# Reading the interface between a minibinder and an acyl-CoA thioesterase

A tryptophan sits in one of the strands at the binding site of this target, an acyl-CoA thioesterase from Pseudomonadota. A 90-residue minibinder covers it, along with a strand edge, a helix and a loop. All structures and binding effects described here are computed rather than measured.

Target sequence: MLRIYRLPITVTEDCIDVLGHTNNKEYLRWMEEAAISHSDALGWNMERYLKLGAAFAATVHKIHYLRPTHVGDELIMNTWVETLEKTISRRAFYLTRGGKVCMNGTTEWTFINLKTGRAEEIPPEVAEAFPIVPKGDPLLRENGIRWLEIP

Starting binder: GKKVYEVYVVFKKKDGSVEVVYPNPFYSLFFRAYSEYEKLKENGKLSKELDELFKEVFKNFEKRFKKEEKEFKNFFGKEVYFFFFFFFSN

Predicted structure:
Amino acid sequence: MLRIYRLPITVTEDCIDVLGHTNNKEYLRWMEEAAISHSDALGWNMERYLKLGAAFAATVHKIHYLRPTHVGDELIMNTWVETLEKTISRRAFYLTRGGKVCMNGTTEWTFINLKTGRAEEIPPEVAEAFPIVPKGDPLLRENGIRWLEIP
Amino acid sequence: GKKVYEVYVVFKKKDGSVEVVYPNPFYSLFFRAYSEYEKLKENGKLSKELDELFKEVFKNFEKRFKKEEKEFKNFFGKEVYFFFFFFFSN
């Protein structure tokens, strides 16, 4: 479902830190990969952003680590666009293992003019491409997502 | 070649949650664009037209970075700063 995008992830040996847990940097990588894959599936890849002359840049991640993950785990990263207004889009993430949440988080993406480096209003062409799933939307529960508020 | 570095700040909160902040999103976007460029080149999927689009973006980034680096150094004087180094490999 393109409103809620699902990226399957297998935790590999190179994801693990010296303490035997998935490195926190890997969760960020998975979040970014899921966001990019979703955008690609909606028809907005890097080439299209370059031709437009503007693209989204991550500005803030907020991450709540709920259950650790280990090598060999089969995970699903669920992601959706929660808001898209003016120059900023907030994207939500919900990582599961066997239906149990391991992490939830958000990323704020700022739309940046590639020539000037300044924040730029998201044009209708881009905004119309991304379905919005706001907080409390029934679609979340229908897809087994029980959002945990991040303080 | 020069190395490209991405700078971010991590705040670890009492409840175990983490906030990661990119102080300059234009530079984080450059890093992502450069990574995508290198991947496309390695996989043989970098058309001449696309190569030119990326290189124009890299040129604009370098111009912006040199201006901001000069202003940043003037503001902080001789203080040690985190800064981006980047290369355009041909």

Each round makes replacements in the running best, initially the starting binder.

## The helical face and its surroundings

Round 1 combines F26W, L53Q, F54L and R64K. In the binder's first helix, Phe26 touches target Ile112, Leu114 and Gly117. In its second, Leu53 meets target Leu50 and Lys51, Phe54 meets target Met46 and Leu50, and Arg64 hydrogen-bonds to the target's Thr116 backbone. Would this variant bind any differently?

No, essentially no differently in the prediction, so it is set aside. Binder Trp26 hydrogen-bonds to the target's Leu114 backbone, while binder Gln53 and Lys64 lose steady contact and Leu54 keeps only target Leu50. Gains and losses may cancel.

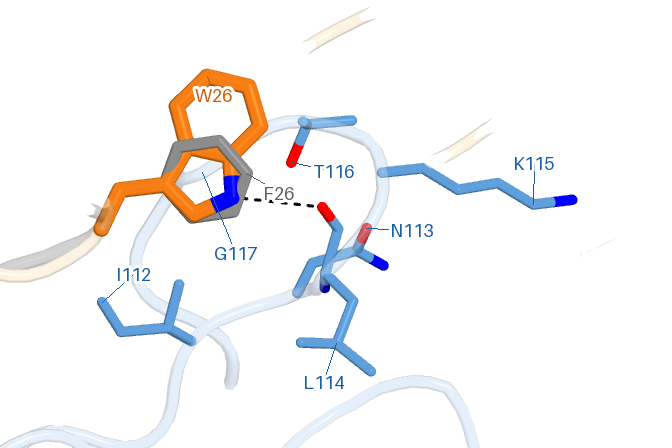
F26W beside target Ile112, Leu114 and Gly117, with the old side chain gray, the new one orange and target residues blue. Each close-up shows one of several predicted models, with close polar atoms joined by dashes; the text goes by what most predictions agree on, which may be fewer bonds.

Round 2 makes Y8V at a binder loop position without steady target contact. Would the variant lose grip?

No, its predicted grip stays about the same, and Tyr8 remains. Valine makes no steady contact either, which probably explains the indifference.

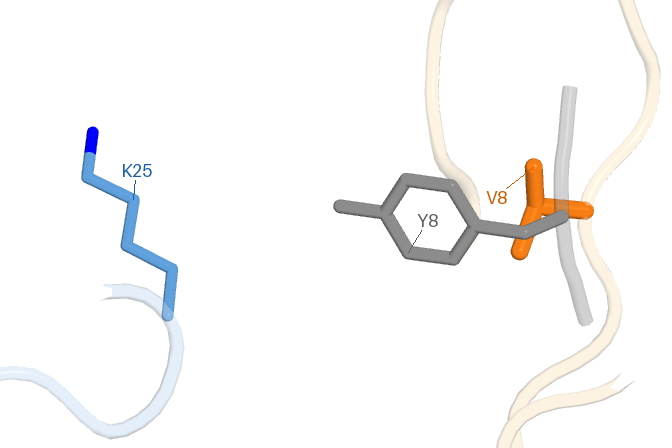
Y8V with target Lys25.

Round 3 brings S28K, L29D, F54Y and V57I to the binder's helices. Ser28 hydrogen-bonds to the target's Ala58 backbone, and Leu29 rests against target Ala55, Ala57, Ile112 and Leu114. Binder Phe54 touches target Met46 and Leu50, and binder Val57 touches target Leu114. Is this a stronger binder, a weaker one or no change?

A far weaker binder, by prediction, and it is dropped. No reliable bound arrangement emerges. Burying aspartate in a nonpolar patch is a plausible cause, though no replacement is tested alone.

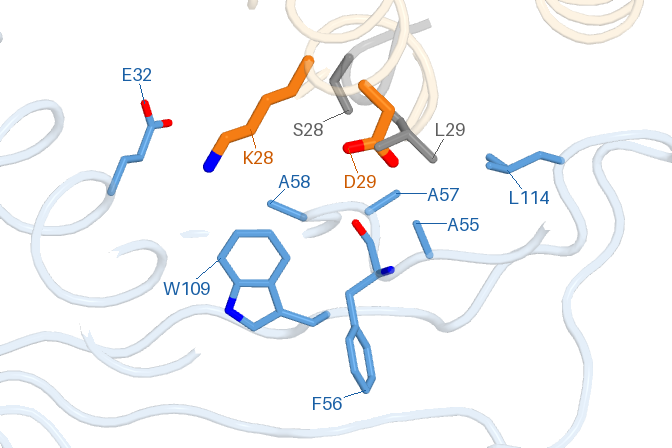
L29D and S28K among target Ala55, Ala57, Ala58 and Leu114.

Round 4 makes A33L in the binder's first helix, where alanine only grazes target Met46. What happens to binding?

Predicted binding goes up, and this becomes the running best. Leucine settles against target Met46, although binder Ser28 loses its hydrogen bond. The longer nonpolar side chain probably fills space that alanine leaves open.

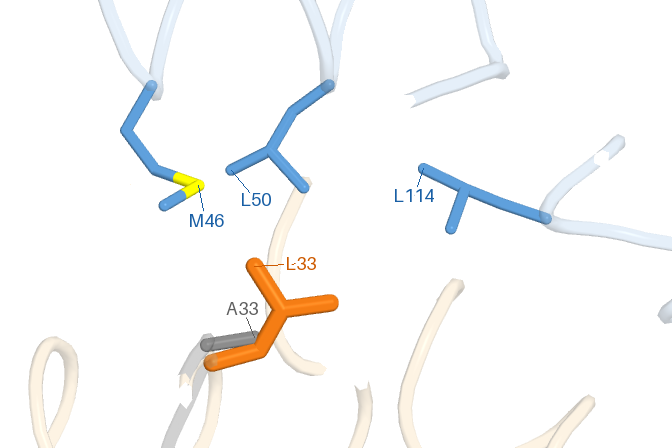
A33L with target Met46, Leu50 and Leu114.

Round 5 makes L53M in the binder's second helix, where leucine lies against target Leu50 and Lys51. Does it hurt or help?

Neither, in the model, so Leu53 stays. Methionine keeps both partners, apparently an adequate nonpolar substitute, though binder Glu49 loses a salt bridge to target Lys51.

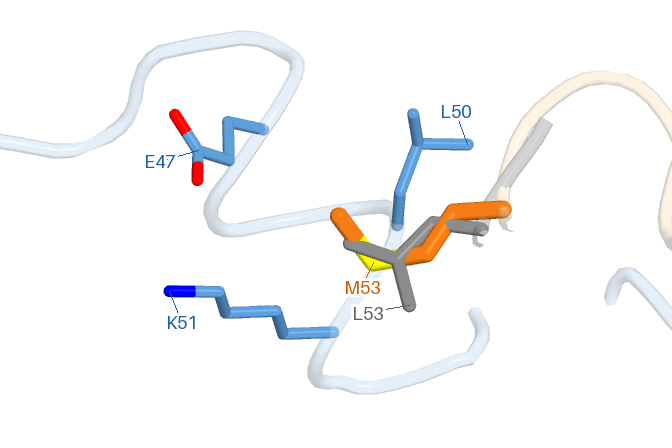
L53M with target Glu47, Leu50 and Lys51.

## The strand edge and its neighbours

Round 6 makes V21I in the binder's second strand, where valine touches target Val60. Would this be a stronger or a weaker candidate?

Neither; it is predicted to be equivalent and is not kept. Isoleucine only brushes target Thr59, while binder Arg32 gains contact with target Glu32. The extra carbon seems to add little.

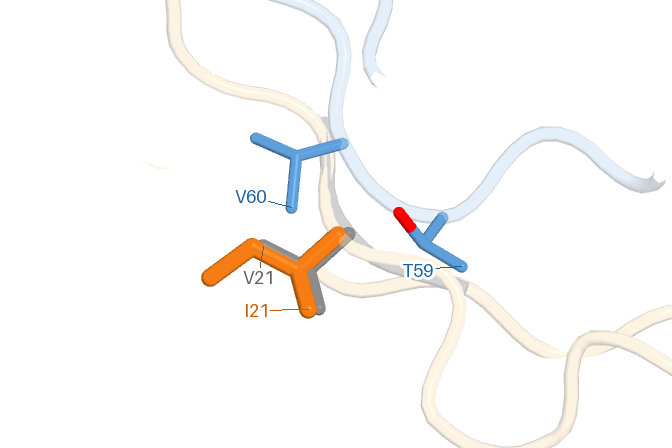
V21I with target Thr59 and Val60.

Round 7 combines Y8L, Y22F, F26L and L29R. Binder Tyr8 grazes target Lys25, while binder Tyr22 pairs backbones with target Thr59 and hydrogen-bonds to target His61. Binder Phe26 covers target Ile112 and Gly117, and binder Leu29 covers target Ala55, Ala57 and Leu114. Would binding differ?

Yes, it is predicted to be far weaker, and the set is discarded. The binder cannot be placed with confidence. A charge at position 29 is again a suspect, but the other replacements may contribute.

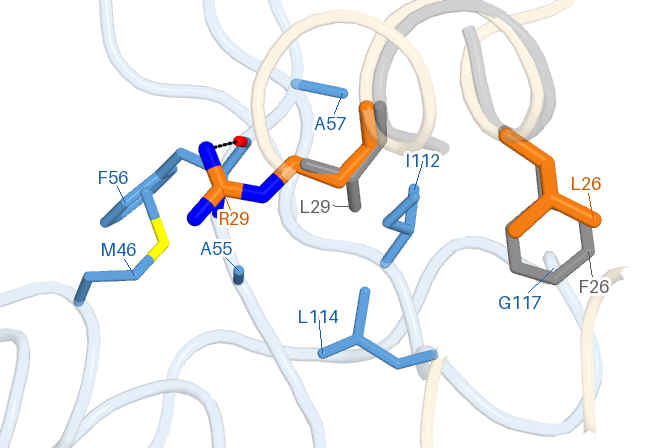
L29R and F26L among target Ala55, Ala57, Ile112 and Leu114.

Round 8 makes P25Y early in the binder's first helix, where proline sits against target Thr59. Would the variant lose grip?

Yes, its modelled grip loosens greatly, so Pro25 stays. No dependable complex is predicted. Tyrosine may be too bulky here, or proline's rigid ring may be needed to shape the start of the helix.

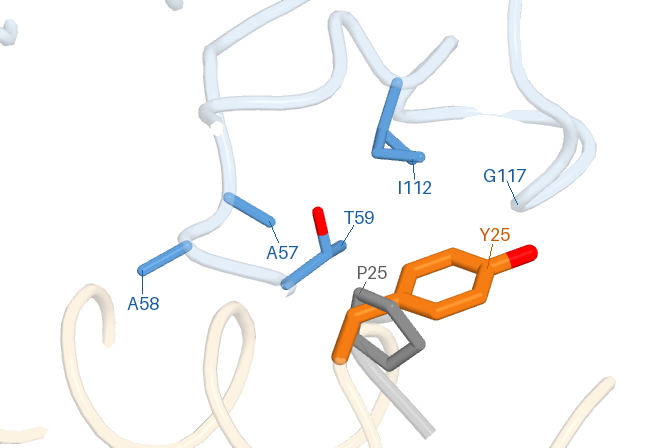
P25Y with target Ala57, Thr59 and Ile112.

Round 9 makes G16V in the binder's second strand, where glycine lightly touches target Tyr65. Does it count as stronger, weaker or unchanged?

Unchanged, by prediction, and Gly16 remains. Valine contacts target Tyr65 and pairs with its backbone, while target His64 trades binder Ser17 for binder Asp15 as a partner. The longer pairing apparently brings no net benefit.

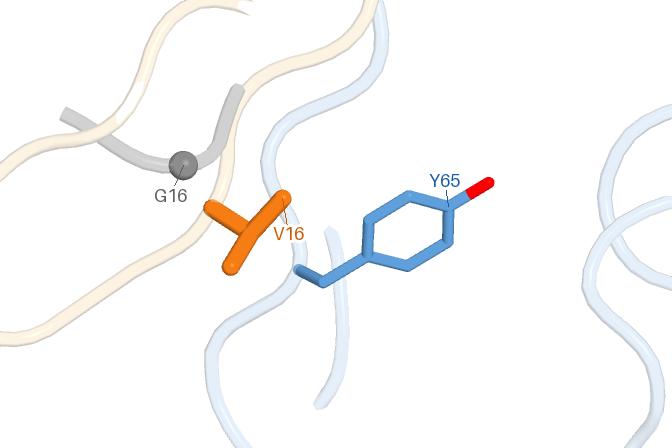
G16V with target Tyr65.

Round 10 makes G16P at that same glycine beside target Tyr65. What happens to binding?

It is expected to stay put, and the running best stands. Proline also forms a backbone hydrogen bond with target Tyr65 and touches target His64, while binder Val21 leaves target Val60. This position seems tolerant of different shapes.

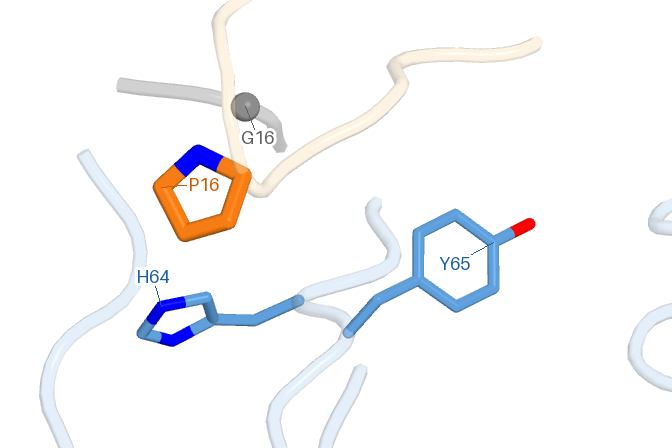
G16P with target His64 and Tyr65.

Round 11 makes K13F in the binder's first strand, where lysine just reaches target Pro151. Does it help or hurt?

It hurts predicted binding, so Lys13 stays. Phenylalanine finds no steady partner, but losing so faint a contact hardly explains the decline.

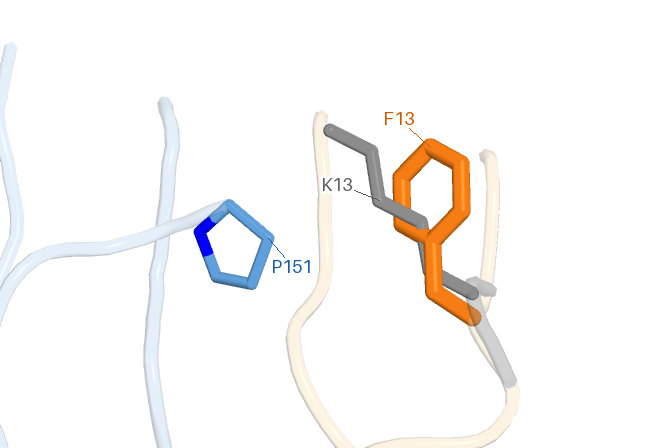
K13F with target Pro151.

## The loop around target Thr116

Round 12 makes R64F in the binder's second helix, where arginine hydrogen-bonds to the target's Thr116 backbone. Is this a stronger or a weaker candidate?

Neither; it looks equivalent in the model and is left behind. Phenylalanine makes no steady contact, while binder Leu33 gains target Leu50. The hydrogen bond appears dispensable.

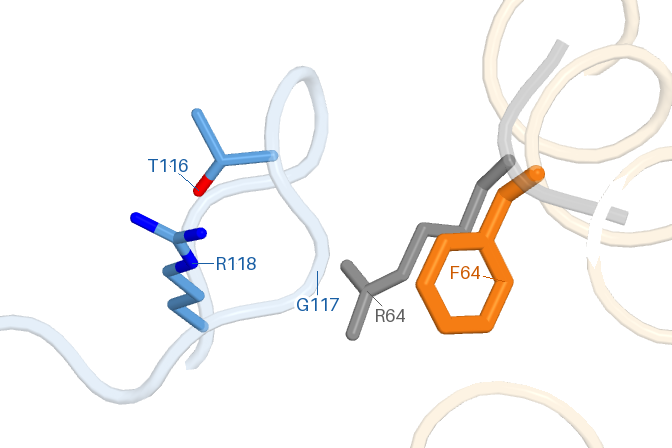
R64F with target Thr116, Gly117 and Arg118.

Round 13 makes R64I, replacing the same arginine bonded to target Thr116. Would the variant bind any differently?

Yes, it is predicted to bind more strongly, and it becomes the running best. Isoleucine nestles against target Thr116, although binder Leu29 loses target Leu114. Removing the charge seems insufficient, since phenylalanine does that too; the compact, branched shape may fit better.

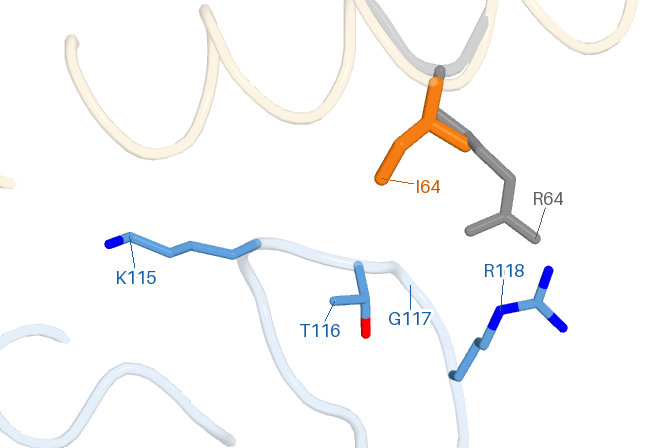
R64I with target Lys115, Thr116 and Gly117.

## Across the target's strands and helices

Round 14 combines V18I, E19Q, E49D and F54D. In the binder's second strand, Val18 pairs with target Ile63 and touches target Tyr65, and Glu19 lies against target Val60 and Lys62. In its second helix, Glu49 forms a salt bridge with target Lys51 near target Glu47, and Phe54 covers target Met46 and Leu50. Would the variant lose grip?

Yes, its predicted grip loosens sharply, and it is rejected. The model finds no convincing placement. Aspartate facing the nonpolar Met46 and Leu50 of the target is a likely culprit, though its effect is not isolated.

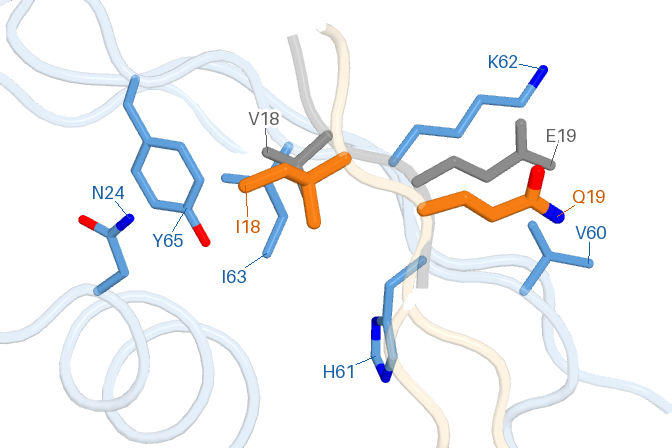
V18I and E19Q along target Val60, Lys62, Ile63 and Tyr65.

Round 15 combines Y5D in a binder loop with R32I, S35R and N43Q in the first helix. Arg32 forms a salt bridge with target Glu32; the other three lack steady contacts. Is the result stronger, weaker or unchanged?

Stronger, by prediction, and all four are kept. Binder Ile32 presses against target Glu32 and Trp109, while binder Arg35 takes over the salt bridge despite lying against the like-charged target Arg29. Binder Asp5 and Gln43 make no steady contact. Elsewhere in the binder, Ser28 regains its hydrogen bond, Leu29 and Phe61 reach target Leu114, and Lys13 loses a hydrogen bond to target Pro151. Adding nonpolar packing while preserving a charge pair may explain the gain, but no single replacement can claim it.

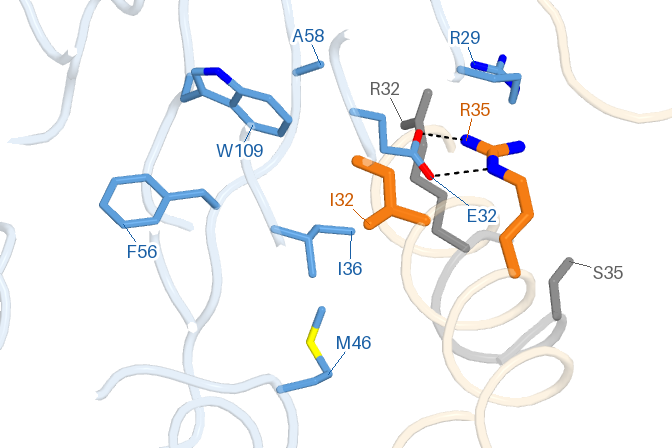
R32I and S35R with target Arg29, Glu32 and Trp109.

## The whole interface

The overall best carries Y5D, R32I, A33L, S35R, N43Q and R64I. It is predicted to bind far better than the start, with a confidently modelled interface.

Final binder: GKKVDEVYVVFKKKDGSVEVVYPNPFYSLFFILYREYEKLKEQGKLSKELDELFKEVFKNFEKIFKKEEKEFKNFFGKEVYFFFFFFFSN

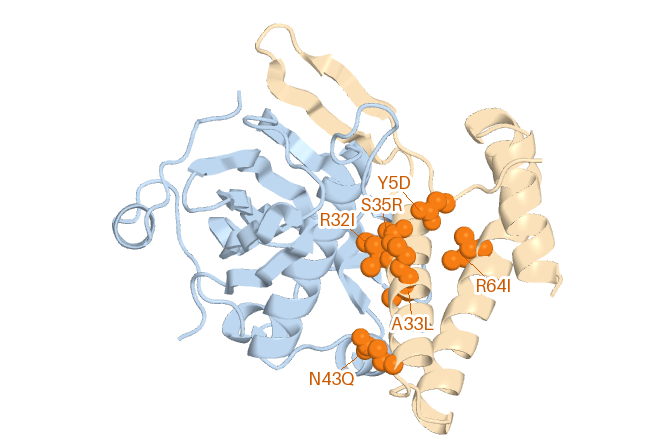
The final complex, with the target pale blue, the binder pale orange and side chains that differ from the start as orange spheres.

The predictions favor a binder strand whose Val18, Val20 and Tyr22 pair backbones with target Ile63, His61 and Thr59, followed by proline at binder position 25. They favor nonpolar side chains at binder positions 26, 29, 33 and 54, covering target Met46, Leu50, Ala55, Ala57, Ile112 and Leu114. Isoleucine suits binder position 64, although its contact with target Thr116 does not persist in the final model. As part of a group, binder Ile32 against target Trp109 and binder Arg35 beside target Glu32 also fare well.

The replacements tried singly at binder positions 8, 16, 21 and 53 make little predicted difference. The predictions argue against tyrosine at binder position 25 and phenylalanine at 13 and, on the less direct evidence of combined replacements, against charges at 29 and 54.